Client: What surface does this nanobody cover on its target, the protein with UniProt accession Q12XB4?

The target sequence is: MLDFVGLGLFDEKDISLKGLEKIHNADKVYVEFYTSILMGTDLEKMEMLYKKKITVLSREDVEQHAEDWLVDAKDSNVVFLTGGDTMVSTTHVDLRLRAADMGIKTTLIHGASIASAICGLSGLQNYRFGKSVTIPHPYVSNRGVRVVSQTPYDTIKNNIEAGLHTAVFLDIDKDKGYMTVNQAMEILLEVEGKLGEGVMVDRLAVGIARAGSPSPVVKADYIEALRDYYLGGPLHIVVIPAELHFVEAEALVKLAGAPEGILENID

The starting nanobody is: EVQLVESGGGVVQPGGSLRLSCAASGFTVSDYYLYWYRQAAGIERELIAHIYSYGSHFYVDSVKGRFTISRDNSENTMYLQMNSLRAEDTGLYYCARVKYTWDSRGYRRFYFDHWGQGTLVTVSS

This is the structural model for those sequences.
Amino acid sequence: MLDFVGLGLFDEKDISLKGLEKIHNADKVYVEFYTSILMGTDLEKMEMLYKKKITVLSREDVEQHAEDWLVDAKDSNVVFLTGGDTMVSTTHVDLRLRAADMGIKTTLIHGASIASAICGLSGLQNYRFGKSVTIPHPYVSNRGVRVVSQTPYDTIKNNIEAGLHTAVFLDIDKDKGYMTVNQAMEILLEVEGKLGEGVMVDRLAVGIARAGSPSPVVKADYIEALRDYYLGGPLHIVVIPAELHFVEAEALVKLAGAPEGILENID
Amino acid sequence: EVQLVESGGGVVQPGGSLRLSCAASGFTVSDYYLYWYRQAAGIERELIAHIYSYGSHFYVDSVKGRFTISRDNSENTMYLQMNSLRAEDTGLYYCARVKYTWDSRGYRRFYFDHWGQGTLVTVSS
């Protein structure tokens, strides 16, 4: 039997009681750390709390050599751990399909996903979100030219035109580090300066830091002001609202410190 | 000792090009926000371009498409490439180092702590 267990948002304590029960009853426990990062924990803390040895699988182990460890679930209880919720923003449905082909029963034990957490933290309605996008770190090309991706700008523009909010994920790089909301606002404004289309002019944004931690930060302001707001340590995420319903605008003002003037444009 | 030394100014015809340098000593250019200002006779200094420590760069509308700010961390130097120069670009060009503090609301408040002496650019036929 193969149980997929979500680890939630932040640390080893975010696992559900059902997830912990599956770990305790497991013969083998596997984890992957390449689809998501739990900033508040590490393997040692997880093993200490869960009282189980946990084997780390690489991307290759999961994507190319799955049968090498899936076979264990034919005659034993196997748990596969993933940050957040098991199937959200991953390709792990392929593992369920491979397990089914091998005659292995699978279950999902859900964890909290960042996709739902941004809605609760911001007060924005989940059904009003469009396509998400990631802002990559700028780089210098072989010609010595600074390259800044235009794709996040275009995605935000298209969503706004459709009346949809944008979840904007921020790049992680071993050399450049965890992108901050400040850097993300700088990038969007830099692209606005090149294009001149007005998408980022007087545009509200929501910065979110450390979702799921004891001390999350949620701050809404216009992009130019949010560029200069201190949100503290990682991980950061941005939401760009489109047209706001009154309850959404009220939530941003009261819960995220948005300028009260945004309420004047709501019926 | 923190110093900023501008160079590369001179006389050029309209439509011409110049490259200004701001050589820094006593600090690392990539750790700071760096600004170019210019001052024409009888006019207050005006911002023309700036570059953040992360590498993002910004321009005022009057120079967009004509001026390019950059920096070379190995030379500890900021540059301003000025193309398609016009008579109204004439002035004394300064580079400045900018620091910030966090105010009580959590926002950055910028202030200028060092200026160069300037380099003169004259655009005339």

Consultant: It covers a patch of helices and neighbouring loops and strands, where acidic side chains lie among hydrophobic ones. Every structure and outcome here reflects a computational prediction of the interface, not a laboratory measurement. Numbering is sequential along each chain and follows no antibody scheme.

The binder's CDR2 loop sits around target Glu186, reaching His137 on one side and Glu190 on another. Its CDR3 loop runs along target Asp228 to Tyr230. Each step is compared with the baseline, the best design up to that point.

Client: What does R105D in CDR3 do?

Consultant: Predicted affinity is lower. Binder Arg105 only grazes target Tyr229, yet with aspartate the nanobody has no reliable placement. So faint a contact explains little, though an added negative charge may be unwelcome near an acidic patch. The starting design remains the baseline.

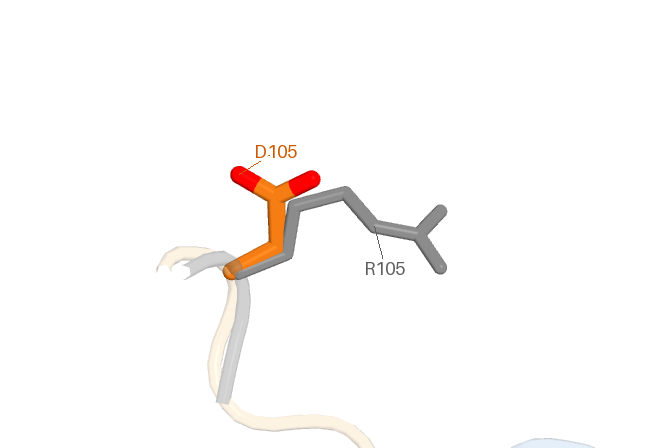
R105D is shown with no target residue near enough to draw; close-ups have the old side chain in gray, the new one in orange and any target residues in blue. Throughout, dashed lines are the polar contacts of just the one model drawn; the text follows the consensus of the predictions, so the two can differ.

Client: And F110I, further along that loop?

Consultant: It lowers predicted affinity sharply. Binder Phe110 rests against target Asp228, whereas the isoleucine variant cannot be positioned with confidence. A branched aliphatic side chain probably cannot reproduce the reach and flat face of the ring. Phenylalanine stays.

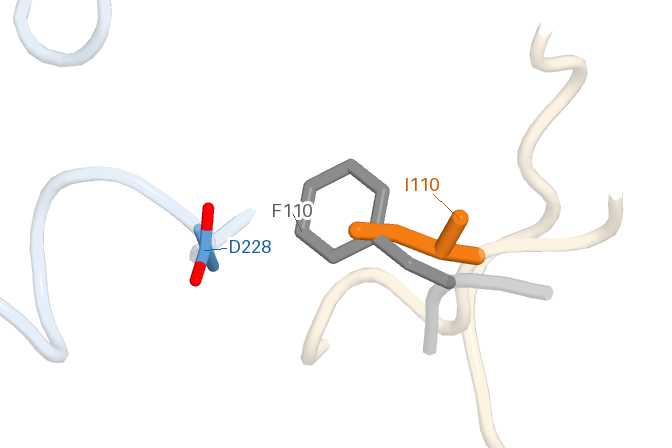
F110I is shown beside target Asp228.

Client: How does Y52H in CDR2 fare?

Consultant: Predicted affinity is about the same. Binder Tyr52 lies against target Glu186 and Arg227 and hydrogen-bonds to the arginine. Histidine gives up Arg227, but touches and hydrogen-bonds to Glu186.

Elsewhere, target Glu186 gains a hydrogen bond from binder Tyr33 and a salt bridge from binder Arg108. The backbone of binder Tyr54 bonds to target Arg146, while binder Tyr107 stops packing against target Lys219. Gains and losses seem to cancel, and the baseline keeps Tyr52.

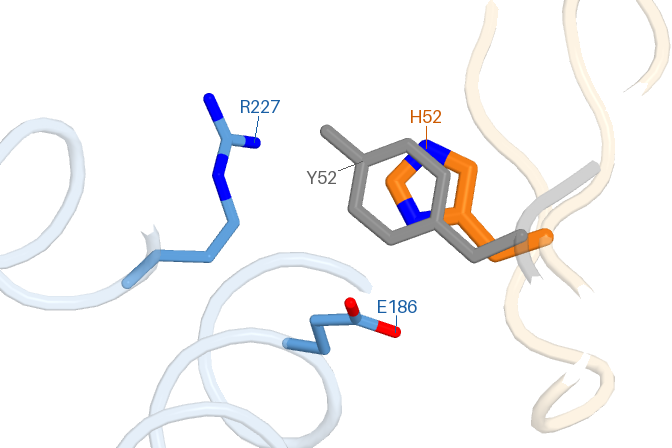
Y52H is shown with target Glu186 and Arg227.

Client: What about F110Y?

Consultant: Predicted affinity is much higher. Tyrosine preserves the ring's contact with target Asp228 and adds a hydrogen bond to it, although binder Tyr107 loses its packing against target Lys219. A hydroxyl is a good donor to a carboxylate, so this position apparently suits an aromatic ring with a polar tip. This variant becomes the baseline.

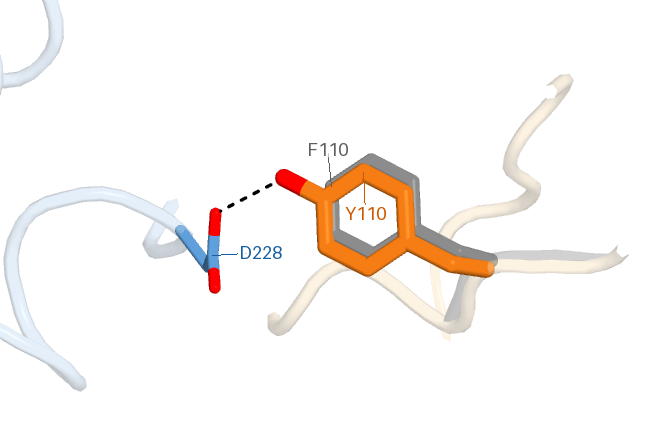
F110Y is shown next to target Asp228.

Client: What happens with G55Y in CDR2?

Consultant: That mutation leaves predicted affinity far lower. Binder Gly55 hydrogen-bonds through its backbone to target Arg146, and with tyrosine no dependable arrangement of the complex emerges. The ring may not fit, or the loop may need a backbone shape that glycine adopts easily. Gly55 is retained.

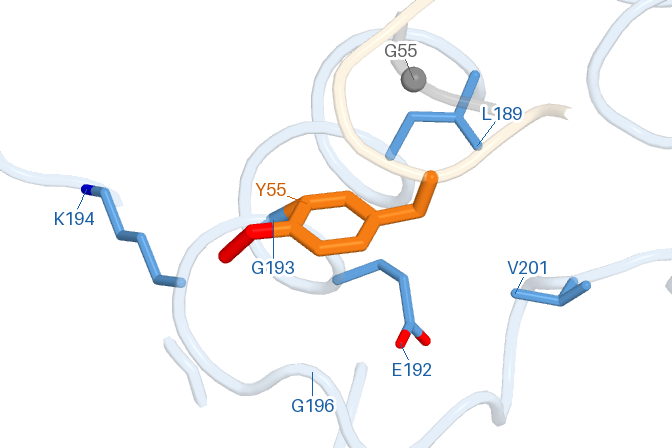
G55Y is shown with the old binder laid onto the new pose, near target residues including Leu189, Glu192 and Lys194.

Client: And R108Q in CDR3?

Consultant: Predicted affinity is much lower. Binder Arg108 engages target Asp228 through packing, a salt bridge and a backbone-to-backbone hydrogen bond. Glutamine could in principle keep the backbone bond, but the variant's placement is uncertain. Losing the positive charge against an acidic surface is a plausible cause, and arginine stays.

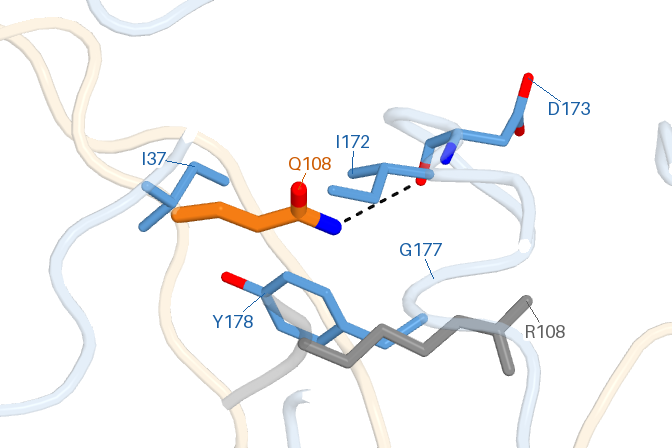
R108Q is shown with the old binder laid onto the new pose, near target residues including Ile37, Asp173 and Tyr178.

Client: What does S56Q in CDR2 give?

Consultant: A far lower predicted affinity. Binder Ser56 hydrogen-bonds to target Glu186, and the glutamine variant finds no convincing fit. Glutamine can donate hydrogen bonds too, so the trouble may be its length. The baseline is unchanged.

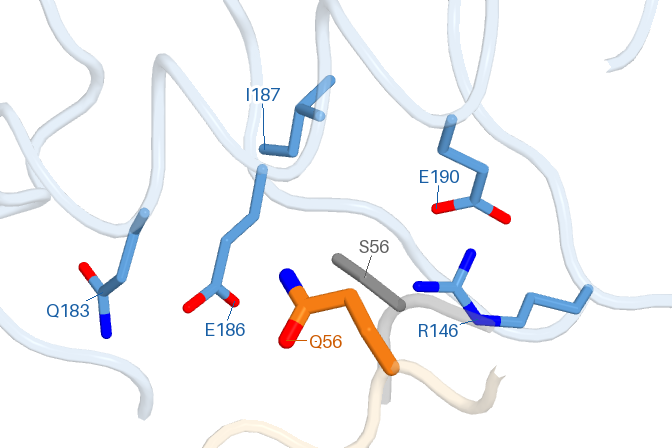
S56Q is shown among target Arg146, Gln183, Glu186, Ile187 and Glu190.

Client: And S56V at the same position?

Consultant: Here too, predicted affinity is much lower. Valine is compact but has no hydroxyl to continue serine's bond to target Glu186, and the modelled complex is too uncertain to read contacts from. Small size alone appears insufficient, so serine stays for this step.

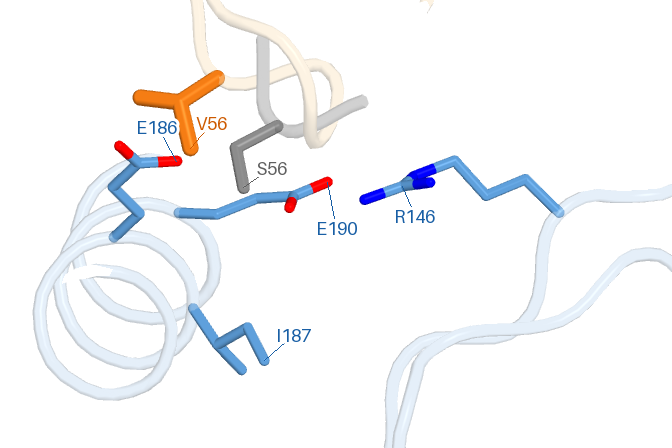
S56V is shown with target Arg146, Glu186, Ile187 and Glu190.

Client: How about S56T?

Consultant: Predicted affinity is higher. Threonine keeps the hydrogen bond to target Glu186 and also nestles against Glu186, Ile187 and Glu190. Next door, binder His57 comes into contact with target Arg146.

Threonine has nearly the shape of valine, which suggests that the hydroxyl is the key feature and the extra methyl helps once that bond is in place. Thr56 joins Tyr110 in the baseline.

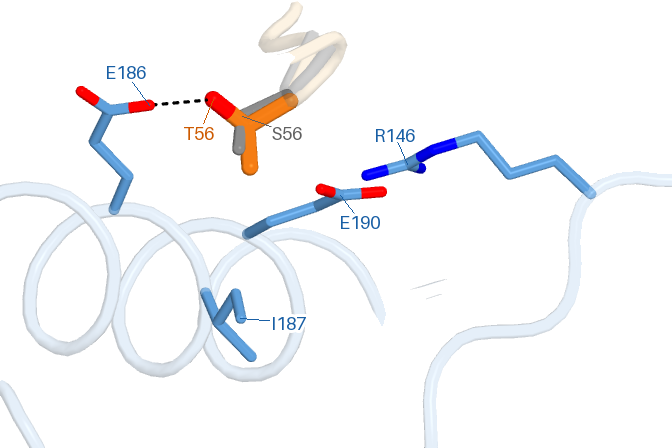
S56T is shown with target Arg146, Glu186, Ile187 and Glu190.

Client: What comes of making H50Y in CDR2 and W102Y in CDR3 together?

Consultant: The pair gives a higher predicted affinity. Binder His50 has no consistent target contact, while Tyr50 just brushes target Arg227. Binder Tyr102 lies against target Tyr230, as the tryptophan does.

Around them, binder Tyr54 gains packing against target Glu186, and binder Tyr107 regains it against target Lys219. Binder Tyr52 loses its hydrogen bond to target Arg227, binder His57 leaves target Arg146, and binder Lys64 no longer bonds to the backbone of target Gly193. These mixed changes offer no clear explanation, and neither mutation can be credited alone. Both are carried forward.

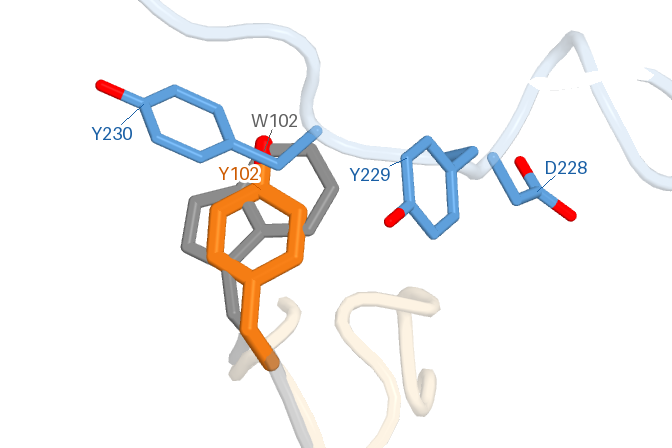
W102Y is shown beside target Asp228, Tyr229 and Tyr230.

Client: What is the effect of G106A in CDR3?

Consultant: Predicted affinity drops a long way. Binder Gly106 makes a main-chain hydrogen bond with the backbone of target Tyr230, and with alanine the nanobody's position is in doubt. Where backbones approach so closely, even a methyl may clash or bend the loop. Glycine is kept.

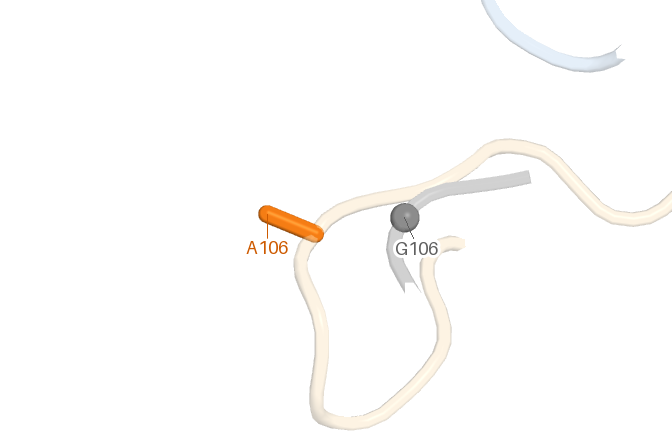
G106A is shown with the old binder laid onto the new pose and no target residue near enough to draw.

Client: And T56N in CDR2?

Consultant: Much lower predicted affinity results. Binder Thr56 bonds to target Glu186 and fits against it, Ile187 and Glu190, whereas the asparagine variant yields no trustworthy pose. Its larger, planar amide probably cannot match the geometry of a hydroxyl and a methyl. Threonine stays.

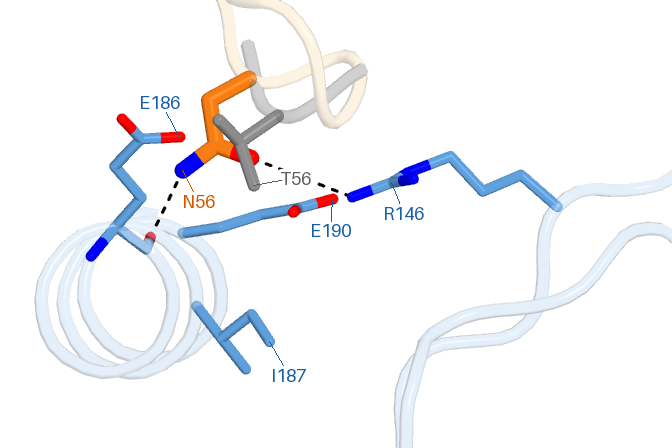
T56N is shown among target Arg146, Glu186, Ile187 and Glu190.

Client: What does Y54S do in the same loop?

Consultant: It lowers predicted affinity greatly. Binder Tyr54 hydrogen-bonds to target His137 and lies across His137, Pro138, Gln183, Glu186 and Ile187. With serine, the complex cannot be modelled confidently. Serine retains a hydroxyl, but presumably lacks the reach and surface to bridge the target's loop and helix. The baseline keeps Tyr54.

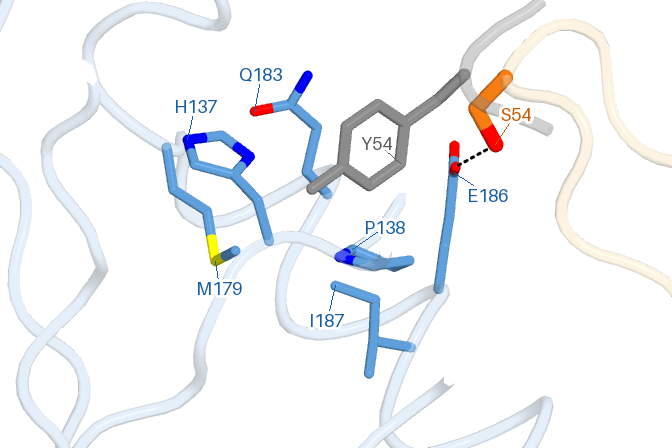
Y54S is shown with target His137, Pro138, Met179, Gln183, Glu186 and Ile187.

Client: What about Y50H combined with T56N?

Consultant: Predicted affinity is far lower than the baseline's. Binder His50 gives up the light touch on target Arg227. Binder Asn56 still contacts target Glu186, but its hydrogen bond goes to Glu190, and threonine's packing against Ile187 and Glu190 is gone. Binder Tyr54 also loses contact with target Glu186.

In return, binder Lys64 bonds to the backbone of target Gly193, binder Tyr107 packs against target Asp221, and binder Arg108 forms a salt bridge with target Glu186. These evidently do not compensate. Since T56N alone causes a large fall, it is probably enough to account for this one, while the share of Y50H is unclear. Neither is adopted.

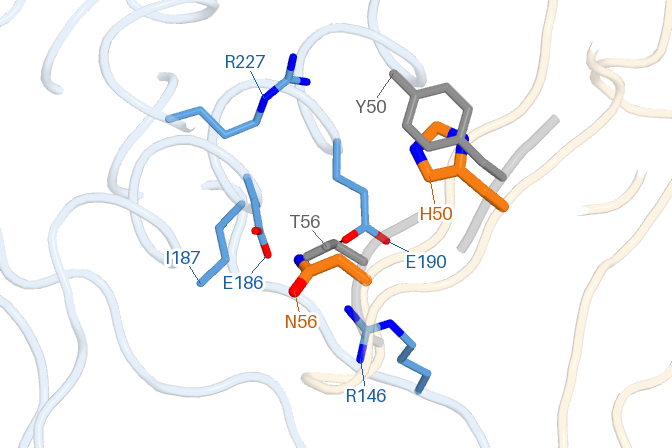
T56N and Y50H are shown with target Arg146, Glu186, Ile187, Glu190 and Arg227.

Client: Which design ranks highest overall?

Consultant: The one carrying H50Y, S56T, W102Y and F110Y. Its interface is modelled with confidence, and its predicted affinity is much higher than that of the starting design.

Its sequence is: EVQLVESGGGVVQPGGSLRLSCAASGFTVSDYYLYWYRQAAGIERELIAYIYSYGTHFYVDSVKGRFTISRDNSENTMYLQMNSLRAEDTGLYYCARVKYTYDSRGYRRYYFDHWGQGTLVTVSS

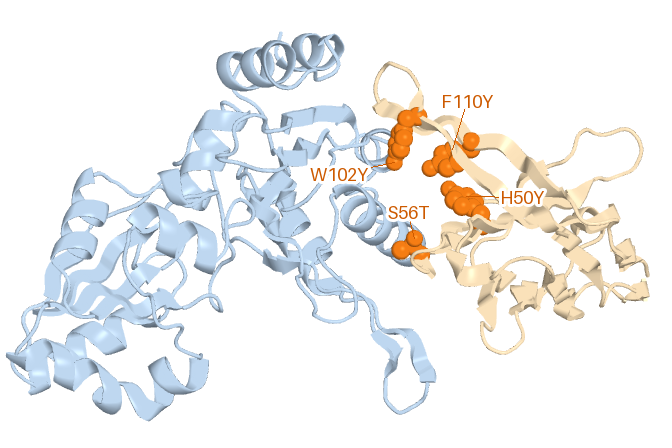
The whole final complex is shown with the target in pale blue, the binder in pale orange and the side chains that differ from the start as orange spheres.

Client: So what does this target want from a binder?

Consultant: In CDR2, the predictions favor aromatic rings and a compact hydroxyl around target Glu186. Binder Tyr54 spans target His137 to Ile187, and binder Thr56 combines a hydrogen bond with close packing. Binder position 52 accepts tyrosine or histidine. Binder Phe58 covers target Leu189 and Glu190, though no variant tests it.

In CDR3, they favor backbone pairing through binder Gly106 and Arg108, with a positive side chain at 108 and a tyrosine at 110 facing target Asp228. Binder Tyr107, also untested, bonds to target Lys219 and Asp221. An aromatic ring at binder position 102 meets target Tyr230, with tyrosine there supported only in combination with binder Tyr50.

On the binder, the predictions argue against enlarging Gly55 or Gly106, placing an acid at 105, neutralizing Arg108, removing the rings at 54 or 110, and exchanging the small hydroxyl side chain at 56 for an amide or a purely hydrophobic group.